Student: What surface does this binder cover on its target, a BrnT family toxin from Alphaproteobacteria?
Target sequence: MIFEWDANKAQINLEKHGVSFELATLIFEDIDRITVKDTRHDYGEERNIILGQVVGRVLVVVTTERDTTQTIRIISARKANKREGRRYDDR
Starting binder: SKKEAILREYERIVDAAWEQFAKYQLSAYKSGASSSEIAEAFENFREFASNNLEYYLDKLEKVLEEEQ

Backbone model:
Amino acid sequence: MIFEWDANKAQINLEKHGVSFELATLIFEDIDRITVKDTRHDYGEERNIILGQVVGRVLVVVTTERDTTQTIRIISARKANKREGRRYDDR
Amino acid sequence: SKKEAILREYERIVDAAWEQFAKYQLSAYKSGASSSEIAEAFENFREFASNNLEYYLDKLEKVLEEEQ
């Protein structure tokens, strides 16, 4: 599994949300993660919204798959809110 | 309850560690720290979280045994 991201967006995300994209990649180690496809995009990219646990914290990570090489692009990452945390706990 | 108190203390420690690491990583990006320095700090952060999880799971197990 190969990860990629825009370095500037990663820094902005870290400043805003306190979550680095390096840490966000660990969400794929959570076998109990919840993945929901976001089909509202008009640009031909499938976006996945992933709810999972990373280093003791529940995160929401948004990704796209760019091609068949199993490269995952990280778009955003943040701490789950209370409702999202409950959704993960109730999984 | 004792179970809830243990879990809240664990959450507090994890949140503090996340905040500390985020501040470190932002400073590292701005100062141009080497990739090896950042990778080492990342592994230390993961190890710290793992050790704390183990510690609090042991405390929780003891409380559950006392309730038997």

Tutor: Its two helices lie across a hydrophobic patch formed by target Leu14, Leu23, Leu26 and Val55, bordered by the target's acidic Glu22 and Glu29 and basic Arg57 and Lys79. All structures and binding changes here are computed by a model, not measured.

Student: What does Tyr29Arg do in the binder's first helix?

Tutor: It is predicted to boost binding. Tyrosine hydrogen-bonds to target Glu22, whereas arginine forms a salt bridge with it, hydrogen-bonds to target Gln11 and still rests against target Leu14. The charge pairing plausibly helps, and this variant becomes the baseline.

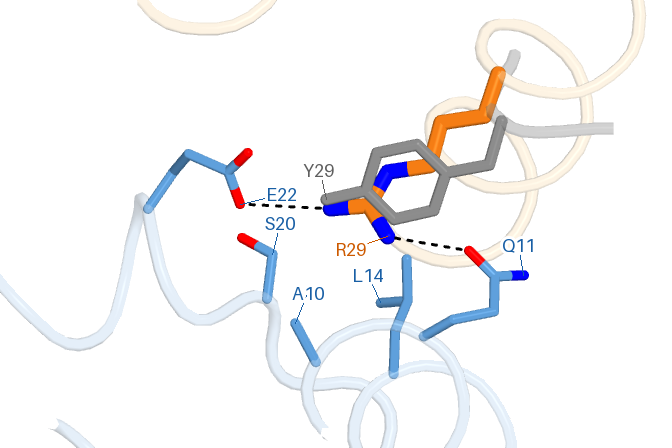
Tyr29Arg near target Gln11, Leu14 and Glu22, with the old side chain gray, the new one orange and target residues blue. These views use one predicted model apiece and draw its polar contacts as dashes; the text goes by what most predictions agree on, which may be fewer bonds.

Student: And Gln25Leu, Leu26Ile and Arg29Ala together, along that helix?

Tutor: Predicted affinity decreases sharply, and the model finds no reliable placement. Binder Gln25's hydrogen bond to target Ser20 and binder Arg29's salt bridge both become impossible, which may matter, but the substitutions cannot be judged separately.

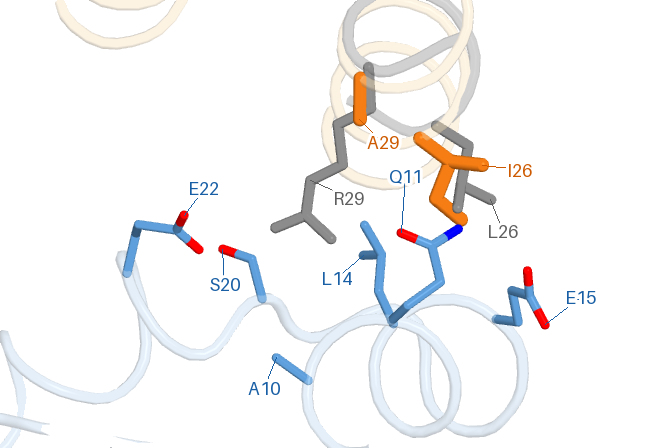
Arg29Ala and Leu26Ile, laid onto the earlier pose, near target Leu14, Glu15 and Glu22.

Student: How about Trp18Leu in the first helix with Phe42Ile in the second?

Tutor: That ranks higher and becomes the baseline. Tryptophan spreads across target Val19, Leu23, Val54, Val55, Arg57 and Leu59 and hydrogen-bonds to the Val55 backbone; leucine meets target Val55, Arg57 and Lys79. Binder Ile42 reaches target Glu22 and Leu23, where phenylalanine had no stable contact in the previous baseline. Smaller side chains may seat the helices better, though neither substitution earns the credit alone.

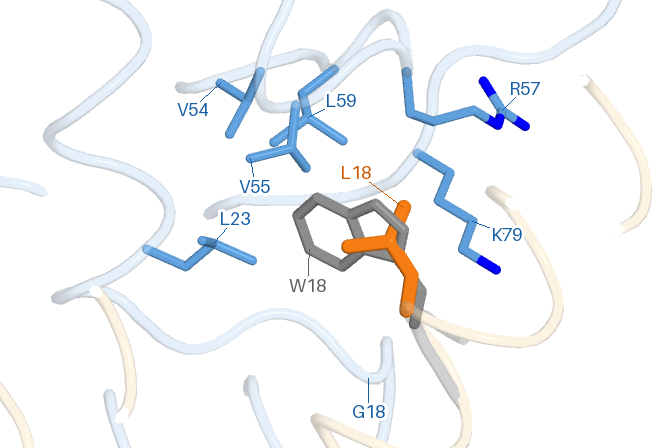
Trp18Leu near target Val55, Arg57 and Lys79.

Student: What about Ala22Ser, in the first helix?

Tutor: It is predicted to diminish binding greatly, leaving the binder's position uncertain. Alanine lies against target Gly18, and such a close approach probably leaves a hydroxyl without room or a partner.

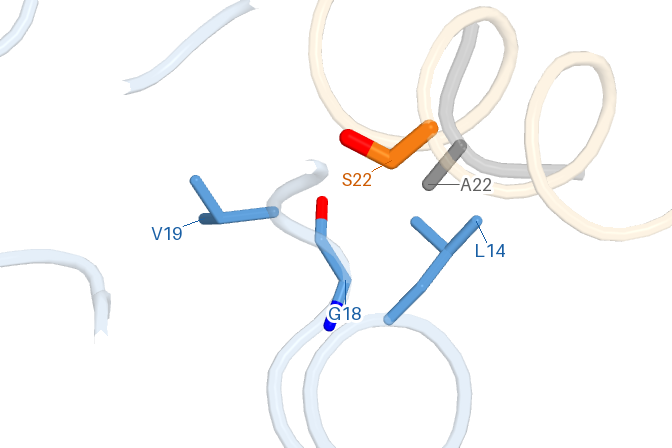
Ala22Ser, laid onto the earlier pose, near target Gly18.

Student: And Phe21Met, next door?

Tutor: It ranks far lower. Methionine packs against target Leu23, which phenylalanine only grazes, and binder Glu11 gains a salt bridge to target Arg57. These contacts don't explain the drop.

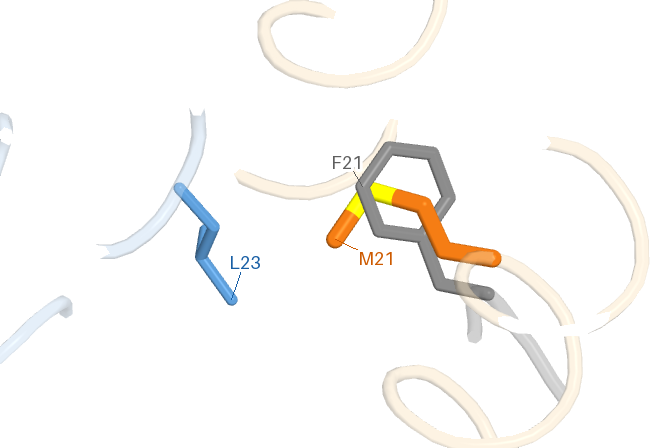
Phe21Met beside target Leu23.

Student: What happens with Arg29Tyr, restoring the original residue?

Tutor: Predicted affinity increases, so tyrosine is carried forward. It trades the salt bridge to target Glu22 for a hydrogen bond and lays its ring along target Ala10, Gln11, Leu14 and Glu22. Since the binder now has Leu18 and Ile42, the preference here seems to depend on the rest of the interface.

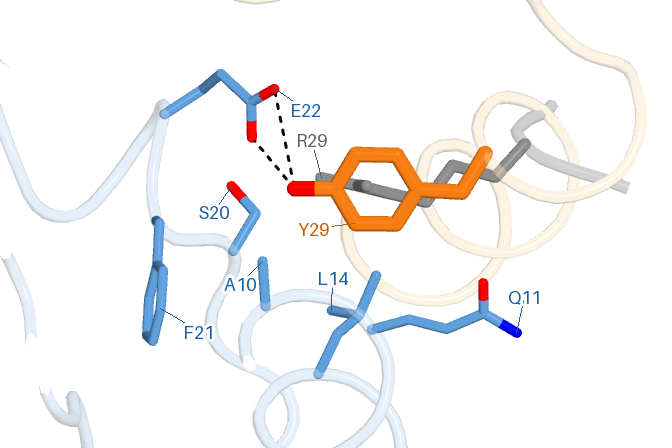
Arg29Tyr near target Ala10, Gln11, Leu14 and Glu22.

Student: How do Gln25Glu and Leu26Ile fare with Arg46Val in the second helix?

Tutor: The variant ranks far lower, and the binder shifts. Glutamate keeps the hydrogen bond to target Ser20 but loses the one to target Glu22, now a like-charged neighbor. Isoleucine keeps leucine's contacts with target Leu14 and Glu15. Valine touches target Val55, giving up arginine's packing against target Leu26 and salt bridge to target Glu29. Any of these could contribute.

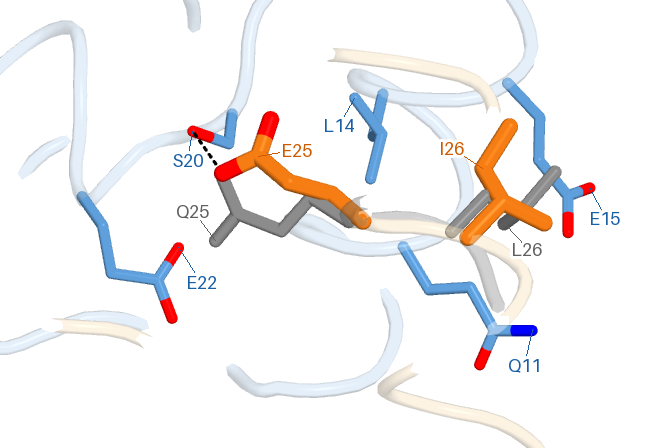
Gln25Glu and Leu26Ile near target Leu14, Glu15, Ser20 and Glu22.

Student: And Arg46Val alone?

Tutor: Predicted affinity decreases steeply, with no dependable pose. This substitution could therefore account for the previous loss by itself. Valine presumably lacks both the reach for target Leu26 and the charge for target Glu29.

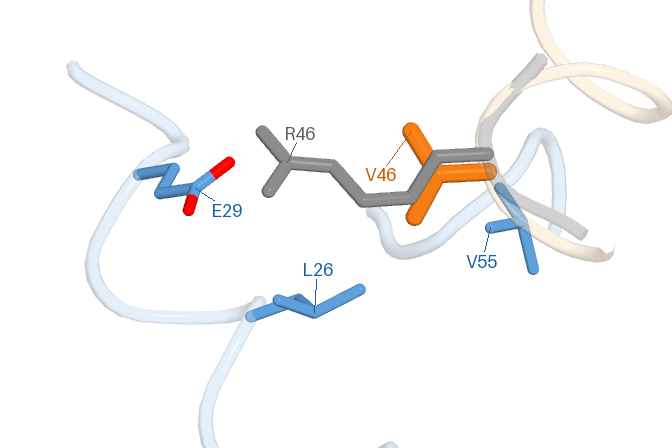
Arg46Val, laid onto the earlier pose, near target Leu26, Glu29 and Val55.

Student: What does Ile42Val do, a turn away?

Tutor: It is predicted to diminish binding markedly. Valine still touches target Glu22 and also meets target Leu23, but binder Val14 and Gln25 lose some packing. The shorter side chain may change how the helices settle; its own contacts offer no explanation.

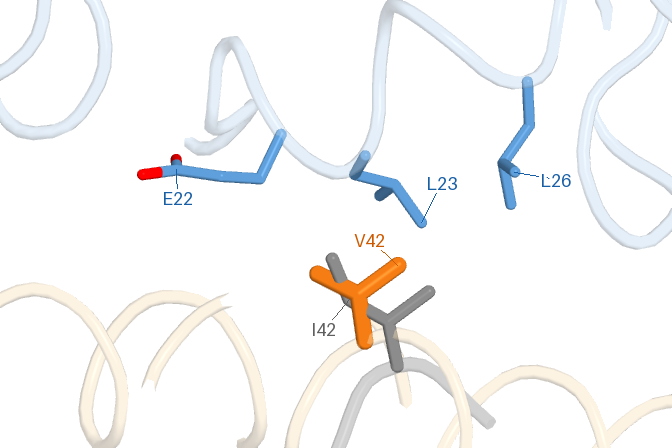
Ile42Val near target Glu22, Leu23 and Leu26.

Student: What about Tyr29Arg with Ile38Val and Ala49Gly in the second helix?

Tutor: This ranks far lower, and the binder docks differently. Arginine leaves tyrosine's site for target Phe3 and Glu29, binder residue 38 moves from target Glu22 to Glu29, and glycine loses alanine's contact with target Val55. Trimmed packing and glycine's flexibility could both be involved.

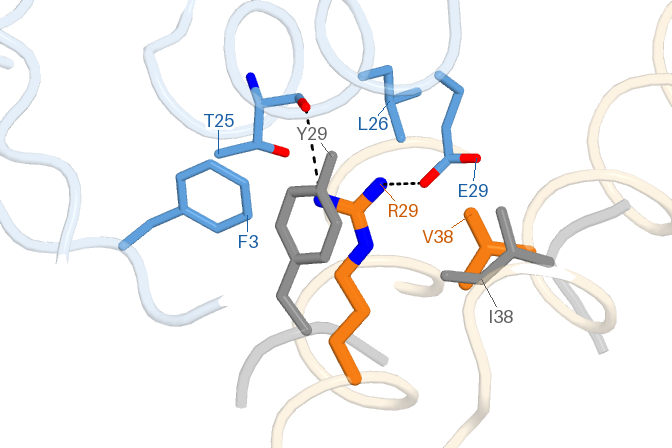
Tyr29Arg and Ile38Val, with the old binder laid onto the new pose, near target Phe3 and Glu29.

Student: And Tyr10Leu and Lys30Ile in the first helix, plus Phe45Ala in the second?

Tutor: Predicted affinity decreases greatly, and no convincing complex emerges. Binder Tyr10 only brushes target Gly56, as binder Lys30 does target Gln11 and Glu15. Binder Phe45 covers target Leu23 and Val55, making its ring the likeliest loss, though this variant doesn't isolate it.

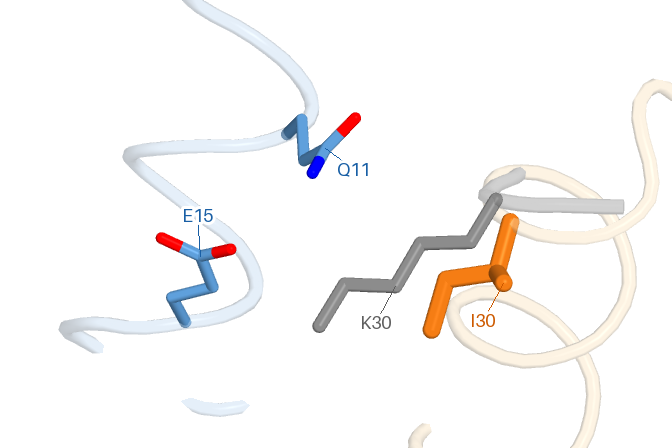
Lys30Ile, laid onto the earlier pose, near target Gln11 and Glu15.

Student: How does Val14Ile do, in the first helix?

Tutor: It ranks lower. Valine nestles against target Gly56 and Arg57, while isoleucine only skims them and target Val55. The extra carbon probably fits this loop poorly.

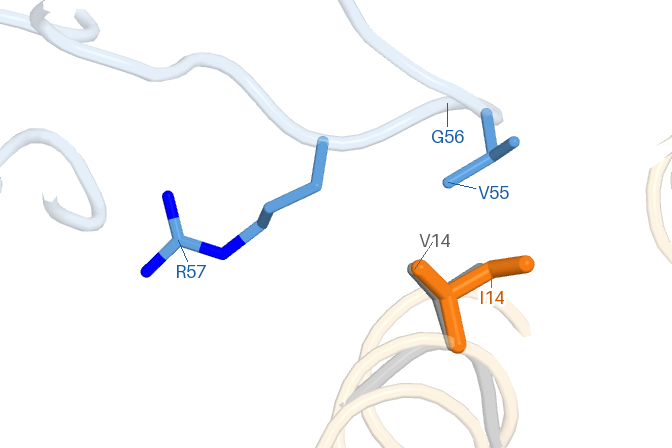
Val14Ile near target Val55, Gly56 and Arg57.

Student: What if Gln25Glu and Leu26Ile come with Leu60Ile, in the second helix?

Tutor: That is predicted to boost binding, giving a new baseline. Glutamate again hydrogen-bonds to target Ser20 close to the like-charged Glu22, and binder Ile26 retains target Leu14 and Glu15. Binder residue 60 makes no lasting target contact either way, and binder Leu18 and Tyr29 lose some packing, so the contacts leave the gain unexplained. The first two substitutions are evidently acceptable in this setting, with binder Arg46 intact.

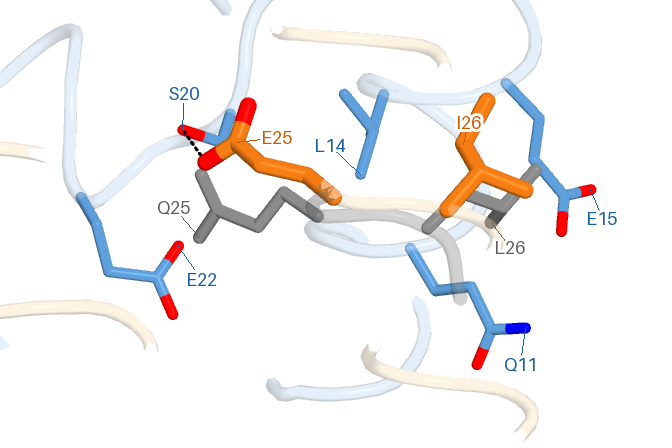
Gln25Glu and Leu26Ile beside target Leu14, Glu15, Ser20 and Glu22.

Student: And Tyr29Lys with Glu67Asp, near the binder's end?

Tutor: Predicted affinity decreases. Lysine forms a salt bridge with target Glu22 but lacks tyrosine's packing against target Leu14, while binder residue 67 has no steady contact before or after. The lost packing may outweigh the charge pairing, though aspartate's part is unknown.

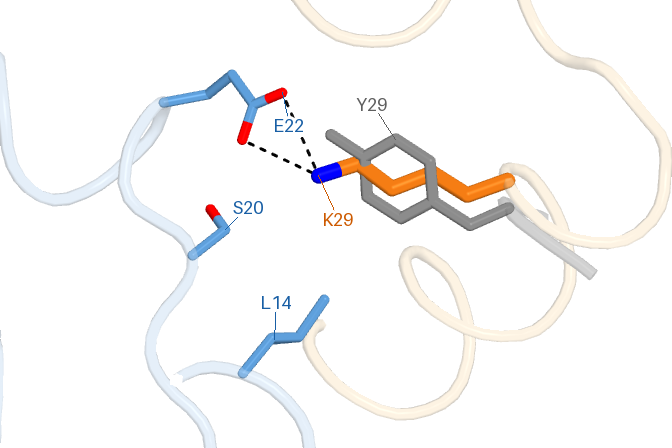
Tyr29Lys near target Leu14, Ser20 and Glu22.

Student: What about Leu18Ser with Tyr29Arg?

Tutor: The pair ranks far lower, without a trustworthy pose. Leucine lies along target Arg57 and Lys79, and tyrosine engages target Leu14 and Glu22. Arginine worked in an earlier setting, so suspicion falls on serine, which is probably too small and polar to cover those long side chains.

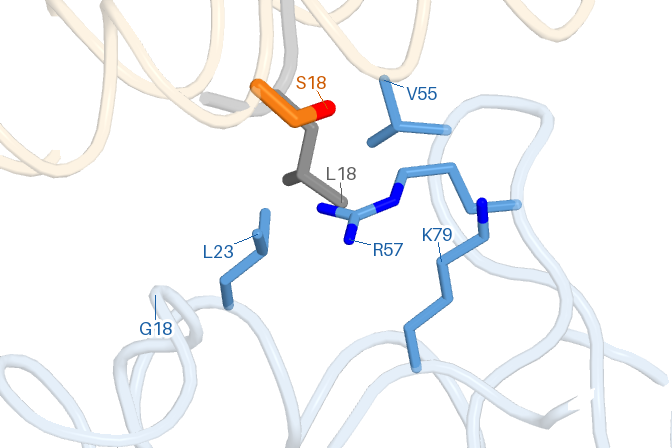
Leu18Ser, laid onto the earlier pose, near target Arg57 and Lys79.

Student: And Phe45Thr, in the second helix?

Tutor: It is predicted to diminish binding severely, and the model cannot place the binder with confidence. Threonine likely cannot span target Leu23 and Val55 as the ring does, which fits the poor result for the variant containing Phe45Ala.

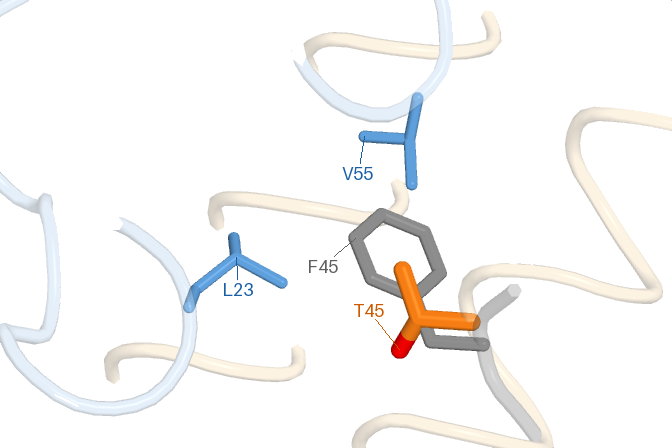
Phe45Thr, laid onto the earlier pose, near target Leu23 and Val55.

Student: Which design comes out best overall?

Tutor: The one carrying Trp18Leu, Gln25Glu, Leu26Ile, Phe42Ile and Leu60Ile. It ranks far higher than the start, with a confidently predicted interface.
Final binder: SKKEAILREYERIVDAALEQFAKYEISAYKSGASSSEIAEAIENFREFASNNLEYYLDKIEKVLEEEQ

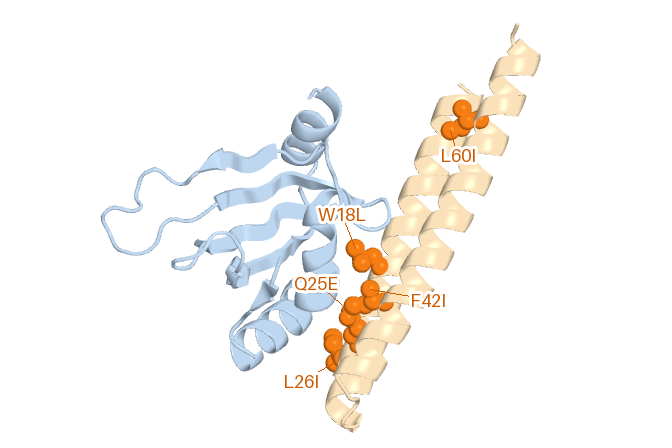
The whole final complex, with the target pale blue, the binder pale orange and side chains that differ from the start as orange spheres.

Student: So what does this target want from a binder?

Tutor: The predictions favor hydrophobic cover of the right size. On the binder's second helix, that means Phe45 over target Leu23 and Val55, and Ile42 beside target Glu22 and Leu23. On the first, it means Val14 against target Gly56, Leu18 along target Arg57 and Lys79, Phe21 by target Leu23, and a small Ala22 facing target Gly18.

At the edges, they favor binder Arg46 pairing with target Glu29 and, in the best design's setting, binder Tyr29 bridging target Leu14 and Glu22. Binder residue 25 hydrogen-bonds to target Ser20, and binder Asp15, never varied, pairs with target Arg57 and Lys79.

They disfavor shrinking binder Ile42, Phe45 or Arg46, enlarging Val14, adding a hydroxyl at position 22 or putting methionine at 21, even when the replacement appears to add contacts.